Side chains at the interface of a nanobody and a DUF192 protein

The starting design was a 118-residue nanobody, modelled with all three of its binding loops (CDRs) against a DUF192 domain-containing protein from Actinomycetota. It sat mostly on the target's loops, with a helical patch alongside.

Target sequence: MGSRVDGRGVLAGVADGVPVEVAASYRARTRGLLGRDGIAGALLLTPASGVHTFGMRFAIDVAYLDREFRVLAVRTMRPGRLGRPRVRARHVLEAEAGAMARWGLRPGVRVEVRAEGS

Starting nanobody: EVQLVESGGGVVQPGGSLRLSCAASGFTISDGIMAWYRQAAGIERELIASITALGVTSYVDSVKGRFTISRDNSENTMYLQMNSLRAEDTGLYYCARIDLFDGPRIYWGQGTLVTVSS

The predicted pose of the binder on its target:
Amino acid sequence: MGSRVDGRGVLAGVADGVPVEVAASYRARTRGLLGRDGIAGALLLTPASGVHTFGMRFAIDVAYLDREFRVLAVRTMRPGRLGRPRVRARHVLEAEAGAMARWGLRPGVRVEVRAEGS
Amino acid sequence: EVQLVESGGGVVQPGGSLRLSCAASGFTISDGIMAWYRQAAGIERELIASITALGVTSYVDSVKGRFTISRDNSENTMYLQMNSLRAEDTGLYYCARIDLFDGPRIYWGQGTLVTVSS
């Protein structure tokens, strides 16, 4: 499950059809959304147990996901914040602020990511 | 082996200044998030300042404008310049390395004591 290959995919189920960028390499996870003014779909950081928004230019929603991709917590984060680390988190999903509420992501929901190749 | 060694603590009068150092070994300080935490007696450790791999700094409101985090990558050392010290700044100051990707882990130094007394 803990692949280190960057890639692309789509969300299935709750946020069905939303494109996902997969950041698995150290460089991709460190870069995150830095240098951007927004994101149209989602970014999955994997593996990841926490998140920061230092140096970002826009607010985001973040979902902490456990090993089975079940949502542990959802937060909206303004730039310049450090998200509280979560012991059970193994993945972090990022999207535009407000998007996760629209998708119905909340604690207990399972997220499915369908990868495009690997 | 990851090691963090703080120095520079001491006794200082209100309004005074101190510069804390954190010498790191076993990793490169510019490759991740470095931070200063403070712990007053009977209280949980509090994140007060951080610097990211890209050099972005962040501070809690209570120290903003008075404390400056910095690093010297050639000496693998992080600093905290503390100006305009107040009695409520008294406590143990810890440097930390924060890992957000491969499990929630914070590597801690042993702490250096700062006492601000009139």

Every interface here was a computed model, and every effect on binding was predicted from such models rather than measured. Residues are numbered sequentially, without an antibody numbering scheme.

In CDR3, Leu100 lay against the target's Gly50, Val51, His52 and Leu82 and made backbone hydrogen bonds with Ser49 and Gly50. Its neighbour Phe101 met the helical patch, Asp102 formed salt bridges with target Arg4 and Arg29, and Pro104 rested by target Pro85. In CDR2, Ser50, Thr52 and Ser58 gathered around the target's Phe54. This was the initial working design, and each mutant was made from and compared with the working design of the moment.

The first mutant, Ser58Met, was predicted to bind about as tightly as the start. Methionine met the target's Phe54 just as serine had, with no evident benefit from its larger nonpolar surface, so serine stayed.

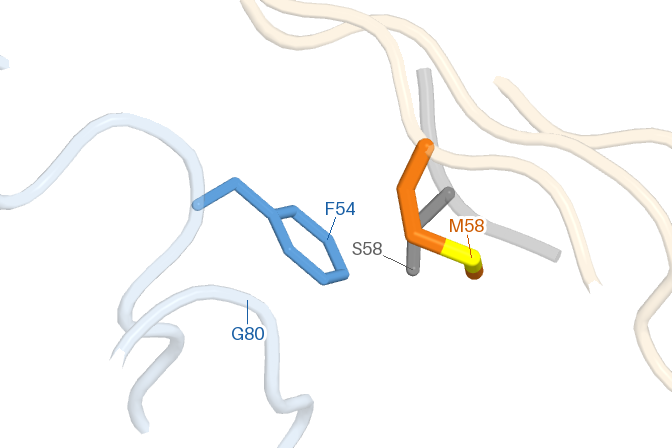
Ser58Met beside target Phe54 and Gly80, with the old side chain gray, the new one orange and the target's residues blue. In every panel, a dashed line is a polar contact in that particular model; only those that persist from model to model count as bonds in the text.

Ile33Gln with Phe101Gln weakened predicted binding. Ile33, in CDR1, had leaned on target His52, while Phe101 had covered target Tyr26, Arg29, Thr30 and Ala48. The mutant could not be placed reliably. Trading nonpolar surfaces for polar amides was a plausible cause, though neither mutation could be singled out.

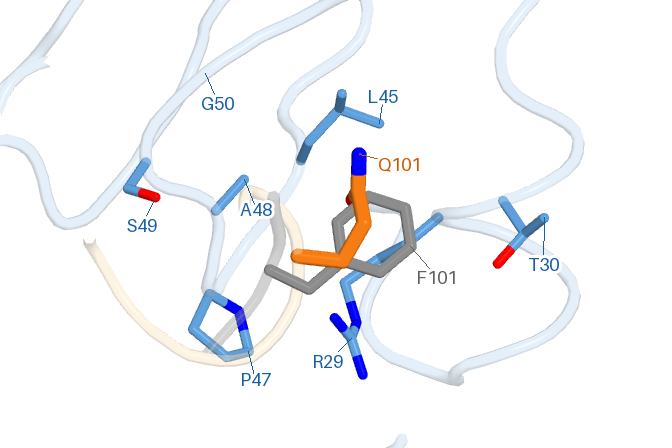
Phe101Gln near target Arg29, Thr30 and Ala48.

Phe101Trp left predicted binding essentially unchanged and was not kept. The larger ring retained target Tyr26, Arg29 and Ala48 but lost Thr30, while the nanobody's Gly103 gained a backbone hydrogen bond to target Ser49. Either aromatic residue seemed acceptable.

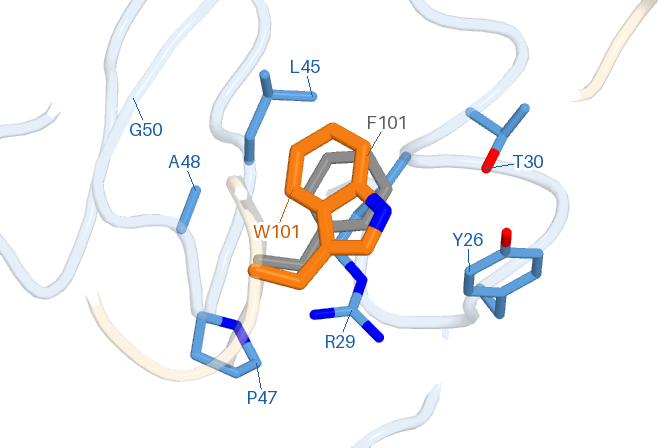
Phe101Trp among target Tyr26, Arg29, Thr30 and Ala48.

A mutant combining Asp31Val and Ser50Trp was predicted to bind more weakly. Asp31 in CDR1 had hydrogen-bonded to target Tyr26 through its backbone, and the nanobody's Ser50 had touched target Phe54. Tryptophan may have crowded that ring, but the modelled position was too uncertain to tell.

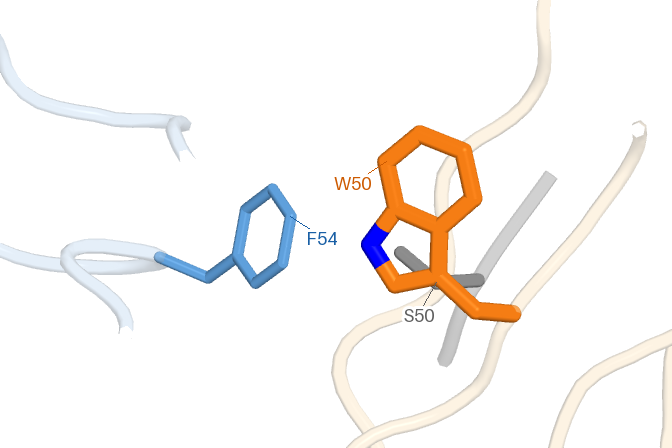
The nanobody's Ser50Trp next to target Phe54.

With Phe101Thr alone, predicted binding fell. No dependable binding arrangement emerged, but a short, partly polar threonine probably could not cover the surface around target Tyr26 and Arg29 as phenylalanine and tryptophan had.

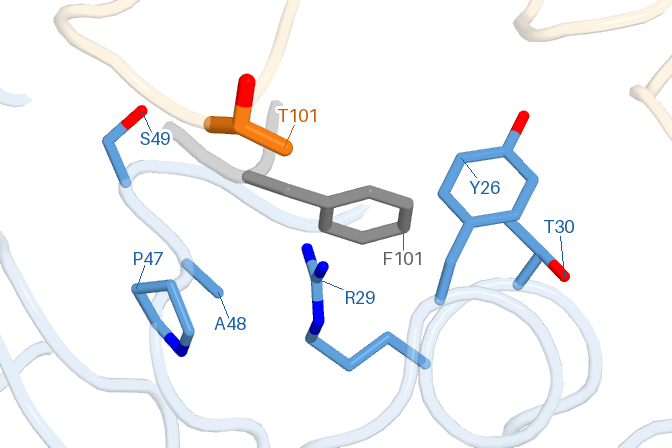
Phe101Thr with target Tyr26, Arg29, Thr30 and Ala48.

The CDR2 pair Thr52Ser and Leu54Met was expected to bind more weakly. Thr52 had rested against target Phe54, and Leu54 had only grazed target Leu34. Losing threonine's methyl group might have mattered, but without a trustworthy model the cause stayed open.

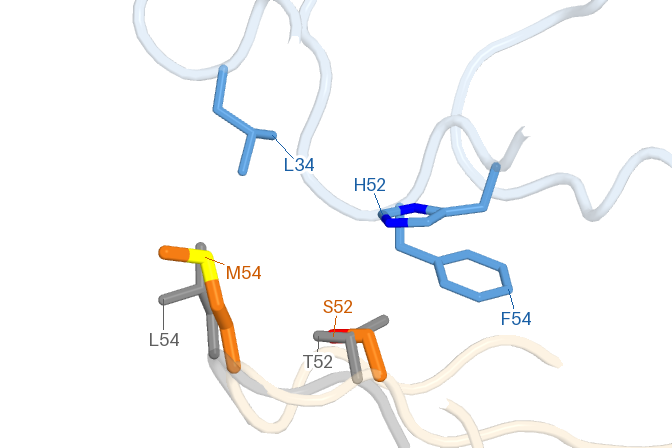
Thr52Ser and Leu54Met near target Leu34, His52 and Phe54.

Pro104Tyr was predicted to bind far more tightly, and it became the working design. Proline had contacted the target's Ser49, Pro85, Arg86 and Val87. Tyrosine instead lay along target Gly50, Arg84 and Pro85 and hydrogen-bonded to the backbone of Gly83. A flat ring with a polar tip appeared well suited to this loop, able both to cover it and to bond with it. Elsewhere, the nanobody's Ile33 reached target Phe54, its Leu54 met target Arg31, and its Gly103 backbone bonded to target Ser49.

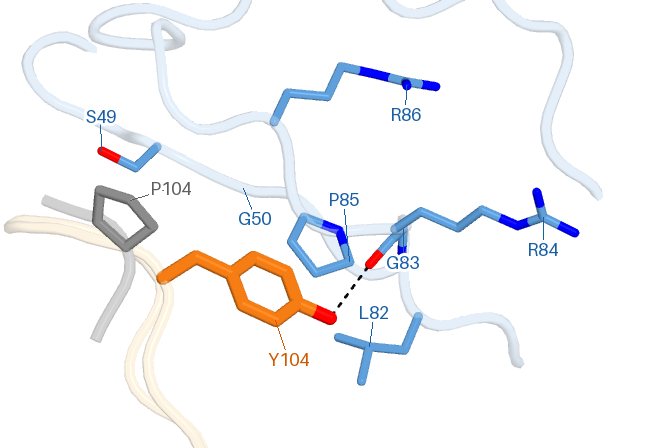
Pro104Tyr with target Ser49, Gly50, Gly83, Arg84 and Pro85.

Adding Asp102Ile and Gly103Leu gave weaker predicted binding. In the working design, Asp102 now only brushed target Pro47 and Ser49. Ile102 and Phe101 gained backbone hydrogen bonds to that serine, while Leu103 lost the one glycine had made. The loop may have missed glycine's flexibility or the negative charge.

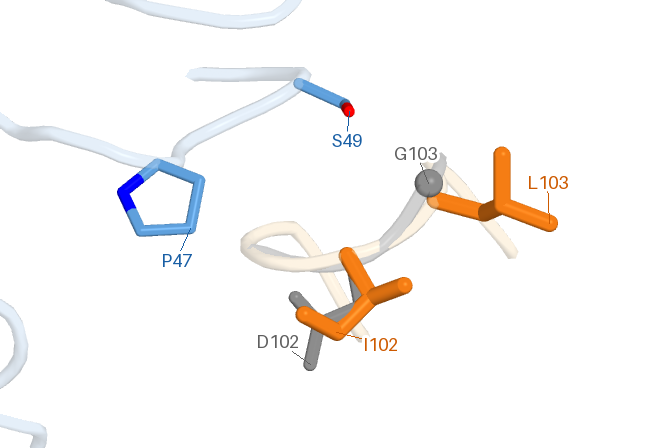
Asp102Ile and Gly103Leu beside target Pro47 and Ser49.

Thr52Ile made no appreciable difference to predicted binding. Threonine had by now only light contact with target His52 and Phe54, and isoleucine fitted more closely against both. The closer fit brought no clear advantage, so threonine remained.

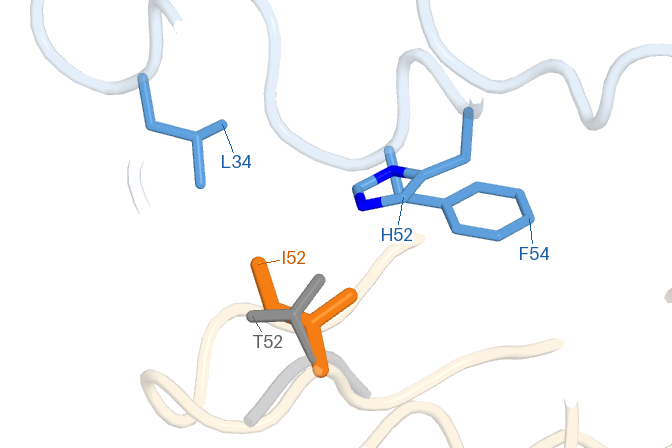
Thr52Ile near target Leu34, His52 and Phe54.

Together, Gly32Tyr and Asp102Glu tightened predicted binding, and both were carried forward. Position 32 in CDR1 only skimmed target Tyr26 before and after. Glutamate, one carbon longer than aspartate, formed a salt bridge with target Arg29 that the working design had lacked. Extra reach was an appealing explanation, although the paired change did not isolate it.

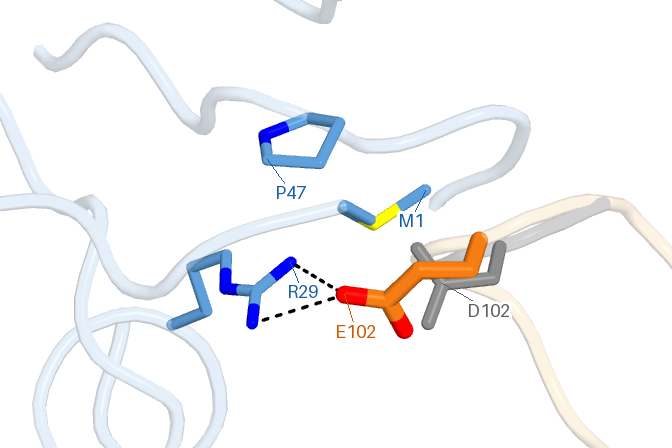
Asp102Glu with target Met1, Arg29 and Pro47.

The mutant carrying Leu54Phe and Tyr104Met was predicted to bind far more weakly. Phenylalanine kept leucine's contacts with target Thr30 and Arg31 and added Arg27. Methionine touched target Leu82 and Pro85 but gave up Ser49, Gly50, Arg84 and the hydrogen bond to Gly83, and the nanobody's Leu100 came away from target Leu82. Those losses probably hurt, though the bulkier residue 54 may have contributed too.

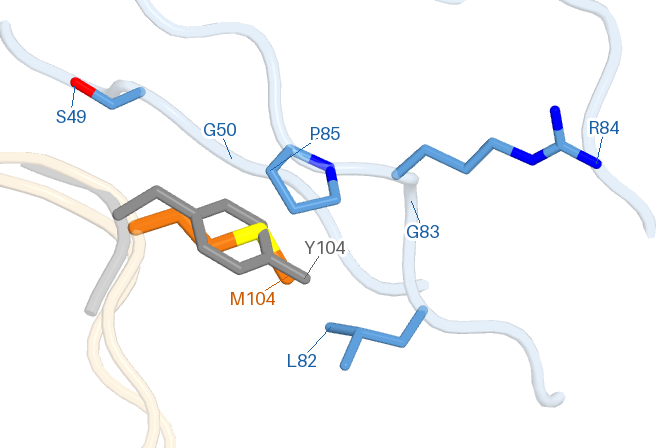
Tyr104Met beside target Leu82, Gly83, Arg84 and Pro85.

Ser50Leu with Ser58Gln lowered predicted affinity. Both new side chains still met target Phe54, and the nanobody's Val56 gained contact with it, but Ile33 and the framework residue Leu47 lost theirs. Ile98 in CDR3 also left target Leu82. The larger residues seemed to disturb their neighbours' fit around the ring.

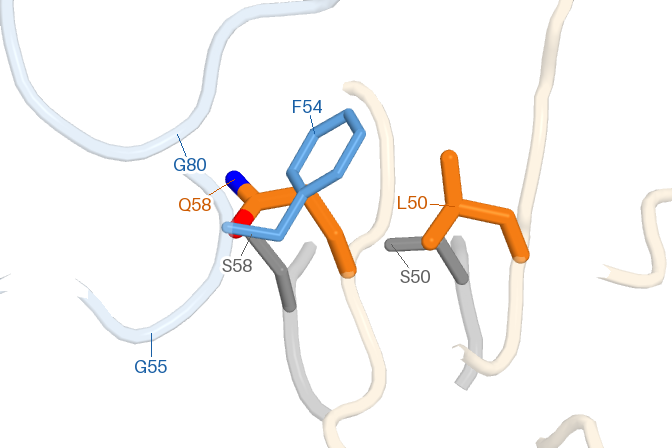
Ser50Leu and Ser58Gln around target Phe54, Gly55 and Gly80.

Ile33Leu plus Val56Ala was predicted to bind more tightly and became the working design. Leucine contacted target His52 and Phe54 as isoleucine had, and position 56 in CDR2 stayed at the fringe of target Gly55. The nanobody's Leu54 lost contact with target Thr30. These contacts did not explain the gain.

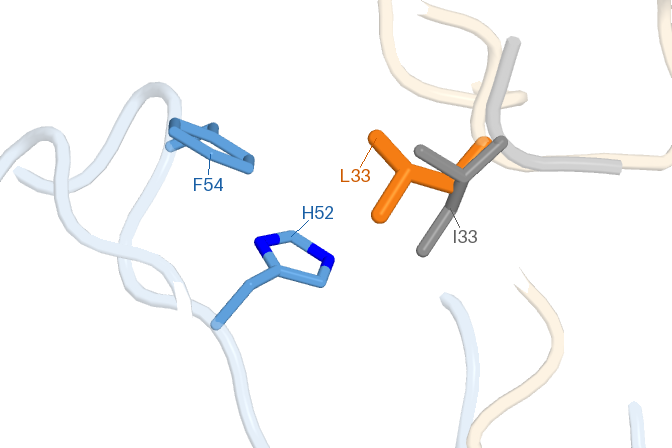
Ile33Leu against target His52 and Phe54.

Tyr32Pro and Leu100Val brought a large drop in predicted binding. Position 32 remained marginal to target Tyr26. Valine preserved the backbone hydrogen bonds and the contact with target Gly50 but no longer reached Val51, His52 or Leu82. Nearby, Phe101 lost a backbone bond to target Ala48, and Tyr104 slipped off target Ser49 and Gly50. Valine was probably too short, although proline could also have strained CDR1.

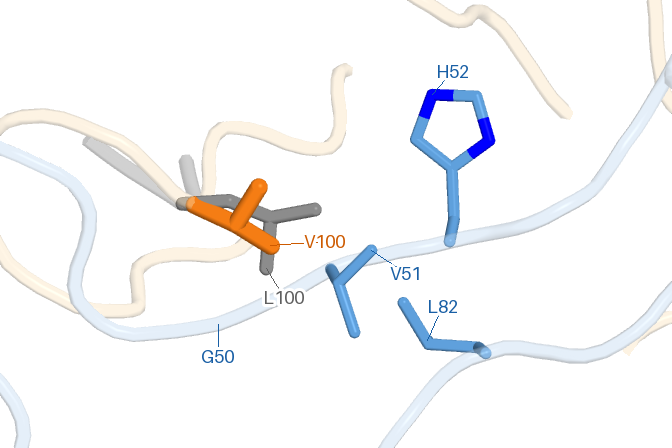
Leu100Val with target Gly50, Val51, His52 and Leu82.

On its own, Glu102Trp was predicted to bind more weakly. Glutamate in the working design formed salt bridges with target Arg4 and Arg29 and lay against Pro47. Of these, tryptophan kept only the proline contact, and neighbouring Phe101 lost its backbone bond to target Ala48. Bulk appeared to be a poor substitute for charge here.

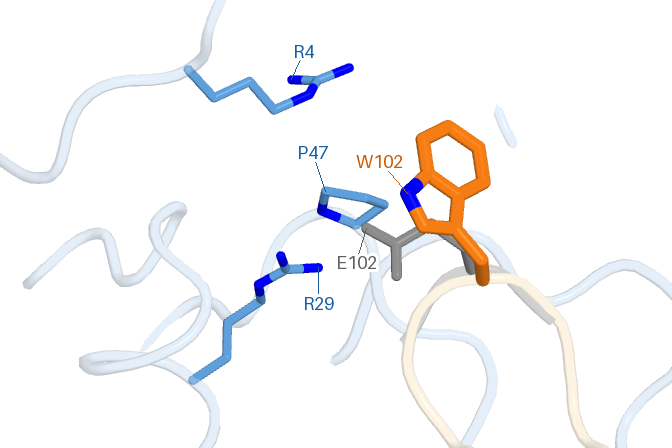
Glu102Trp near target Arg4, Arg29 and Pro47.

Pairing Glu102Asp with Tyr104Met weakened computed binding. The shorter acid lost the salt bridges to target Arg4 and Arg29. Methionine, lacking a ring and a hydroxyl, again settled on target Leu82 and Pro85 without bonding to Gly83. Either loss could have been responsible.

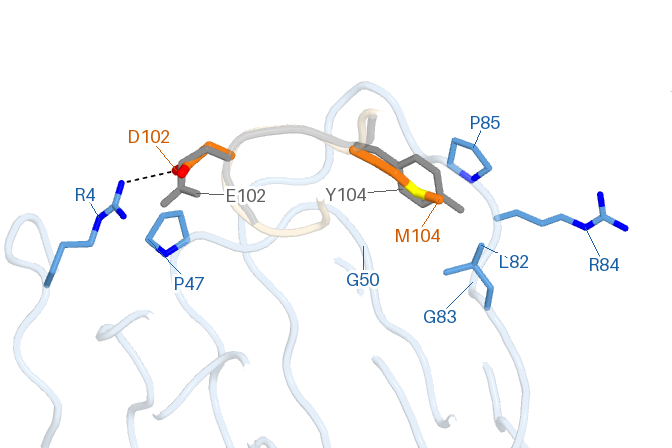
Glu102Asp and Tyr104Met with target Arg4, Pro47, Gly83 and Pro85.

For Thr52Leu with Tyr104Met, the prediction was weaker binding. Leucine added target Leu34 and His52 to threonine's contact with Phe54, while methionine lost the same interactions as before. Every mutant containing Met104 also separated Leu100 from target Leu82, which cast suspicion on methionine, although it was never tried alone.

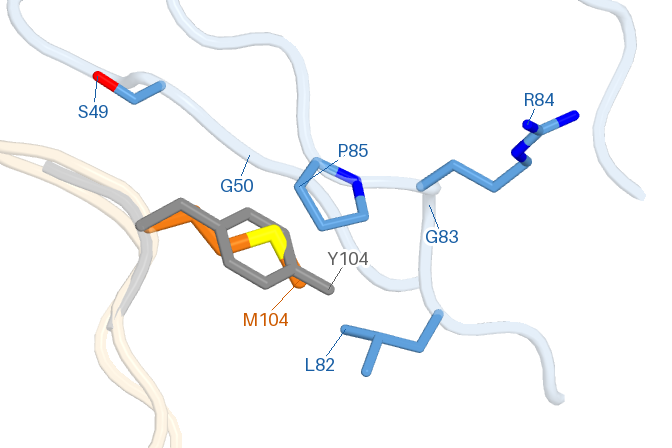
Tyr104Met near target Ser49, Gly50, Leu82 and Pro85.

Ser50Pro with Tyr104Trp was predicted to bind about as tightly as the working design and was not adopted. Proline kept contact with target Phe54, though the nanobody's Ser58 lost it. Tryptophan lay against target Ser49 and Pro85 without bonding to Gly83. This suggested that an aromatic ring mattered more than that hydrogen bond, unless the two mutations offset each other.

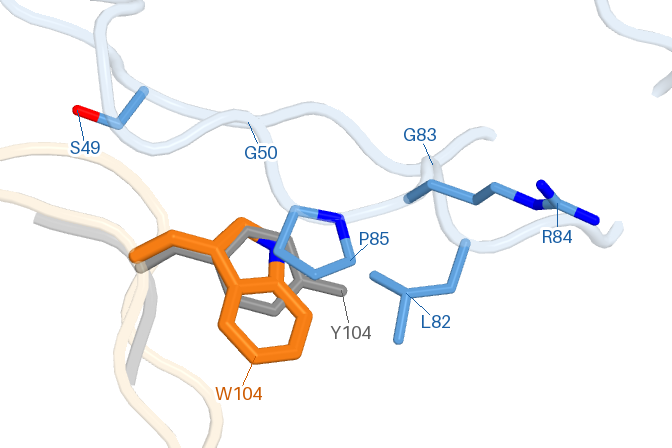
Tyr104Trp beside target Ser49, Gly83 and Pro85.

The best design of the series therefore carried Gly32Tyr, Ile33Leu, Val56Ala, Asp102Glu and Pro104Tyr. It was predicted to bind far more tightly than the start, and its interface was modelled with confidence.

Final nanobody: EVQLVESGGGVVQPGGSLRLSCAASGFTISDYLMAWYRQAAGIERELIASITALGATSYVDSVKGRFTISRDNSENTMYLQMNSLRAEDTGLYYCARIDLFEGYRIYWGQGTLVTVSS

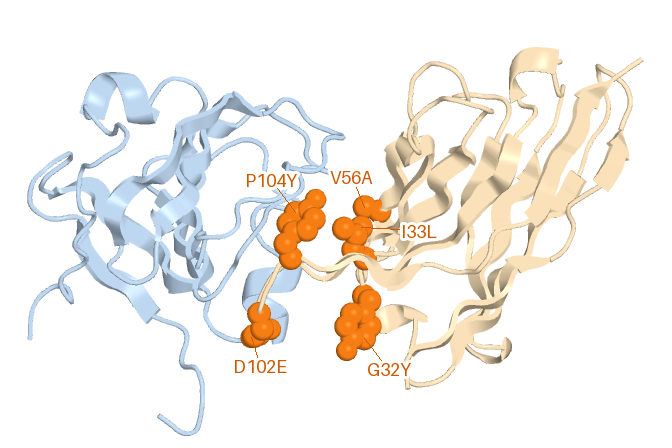
The final complex, with the target pale blue, the nanobody pale orange and the side chains that differ from the start as orange spheres.

Against this target, the predictions favored an interface carried largely by CDR3. They preferred leucine at 100, long enough to reach target Val51, His52 and Leu82 while its backbone paired with Ser49 and Gly50. They favored an aromatic ring at 101 against the helical patch, glutamate at 102 to reach target Arg4 and Arg29, and another aromatic at 104 beside target Pro85, where tyrosine had the clearest support.

Around the target's His52 and Phe54, the predictions favored an aliphatic residue such as leucine at nanobody position 33 and a compact one at 50, while extra nonpolar bulk at 52 or 58 brought no gain. The changes to avoid were a small or polar residue at 101 and an uncharged one at 102, along with, on the evidence of paired mutations only, a shorter side chain at 100, methionine at 104 and a bulky residue at 50.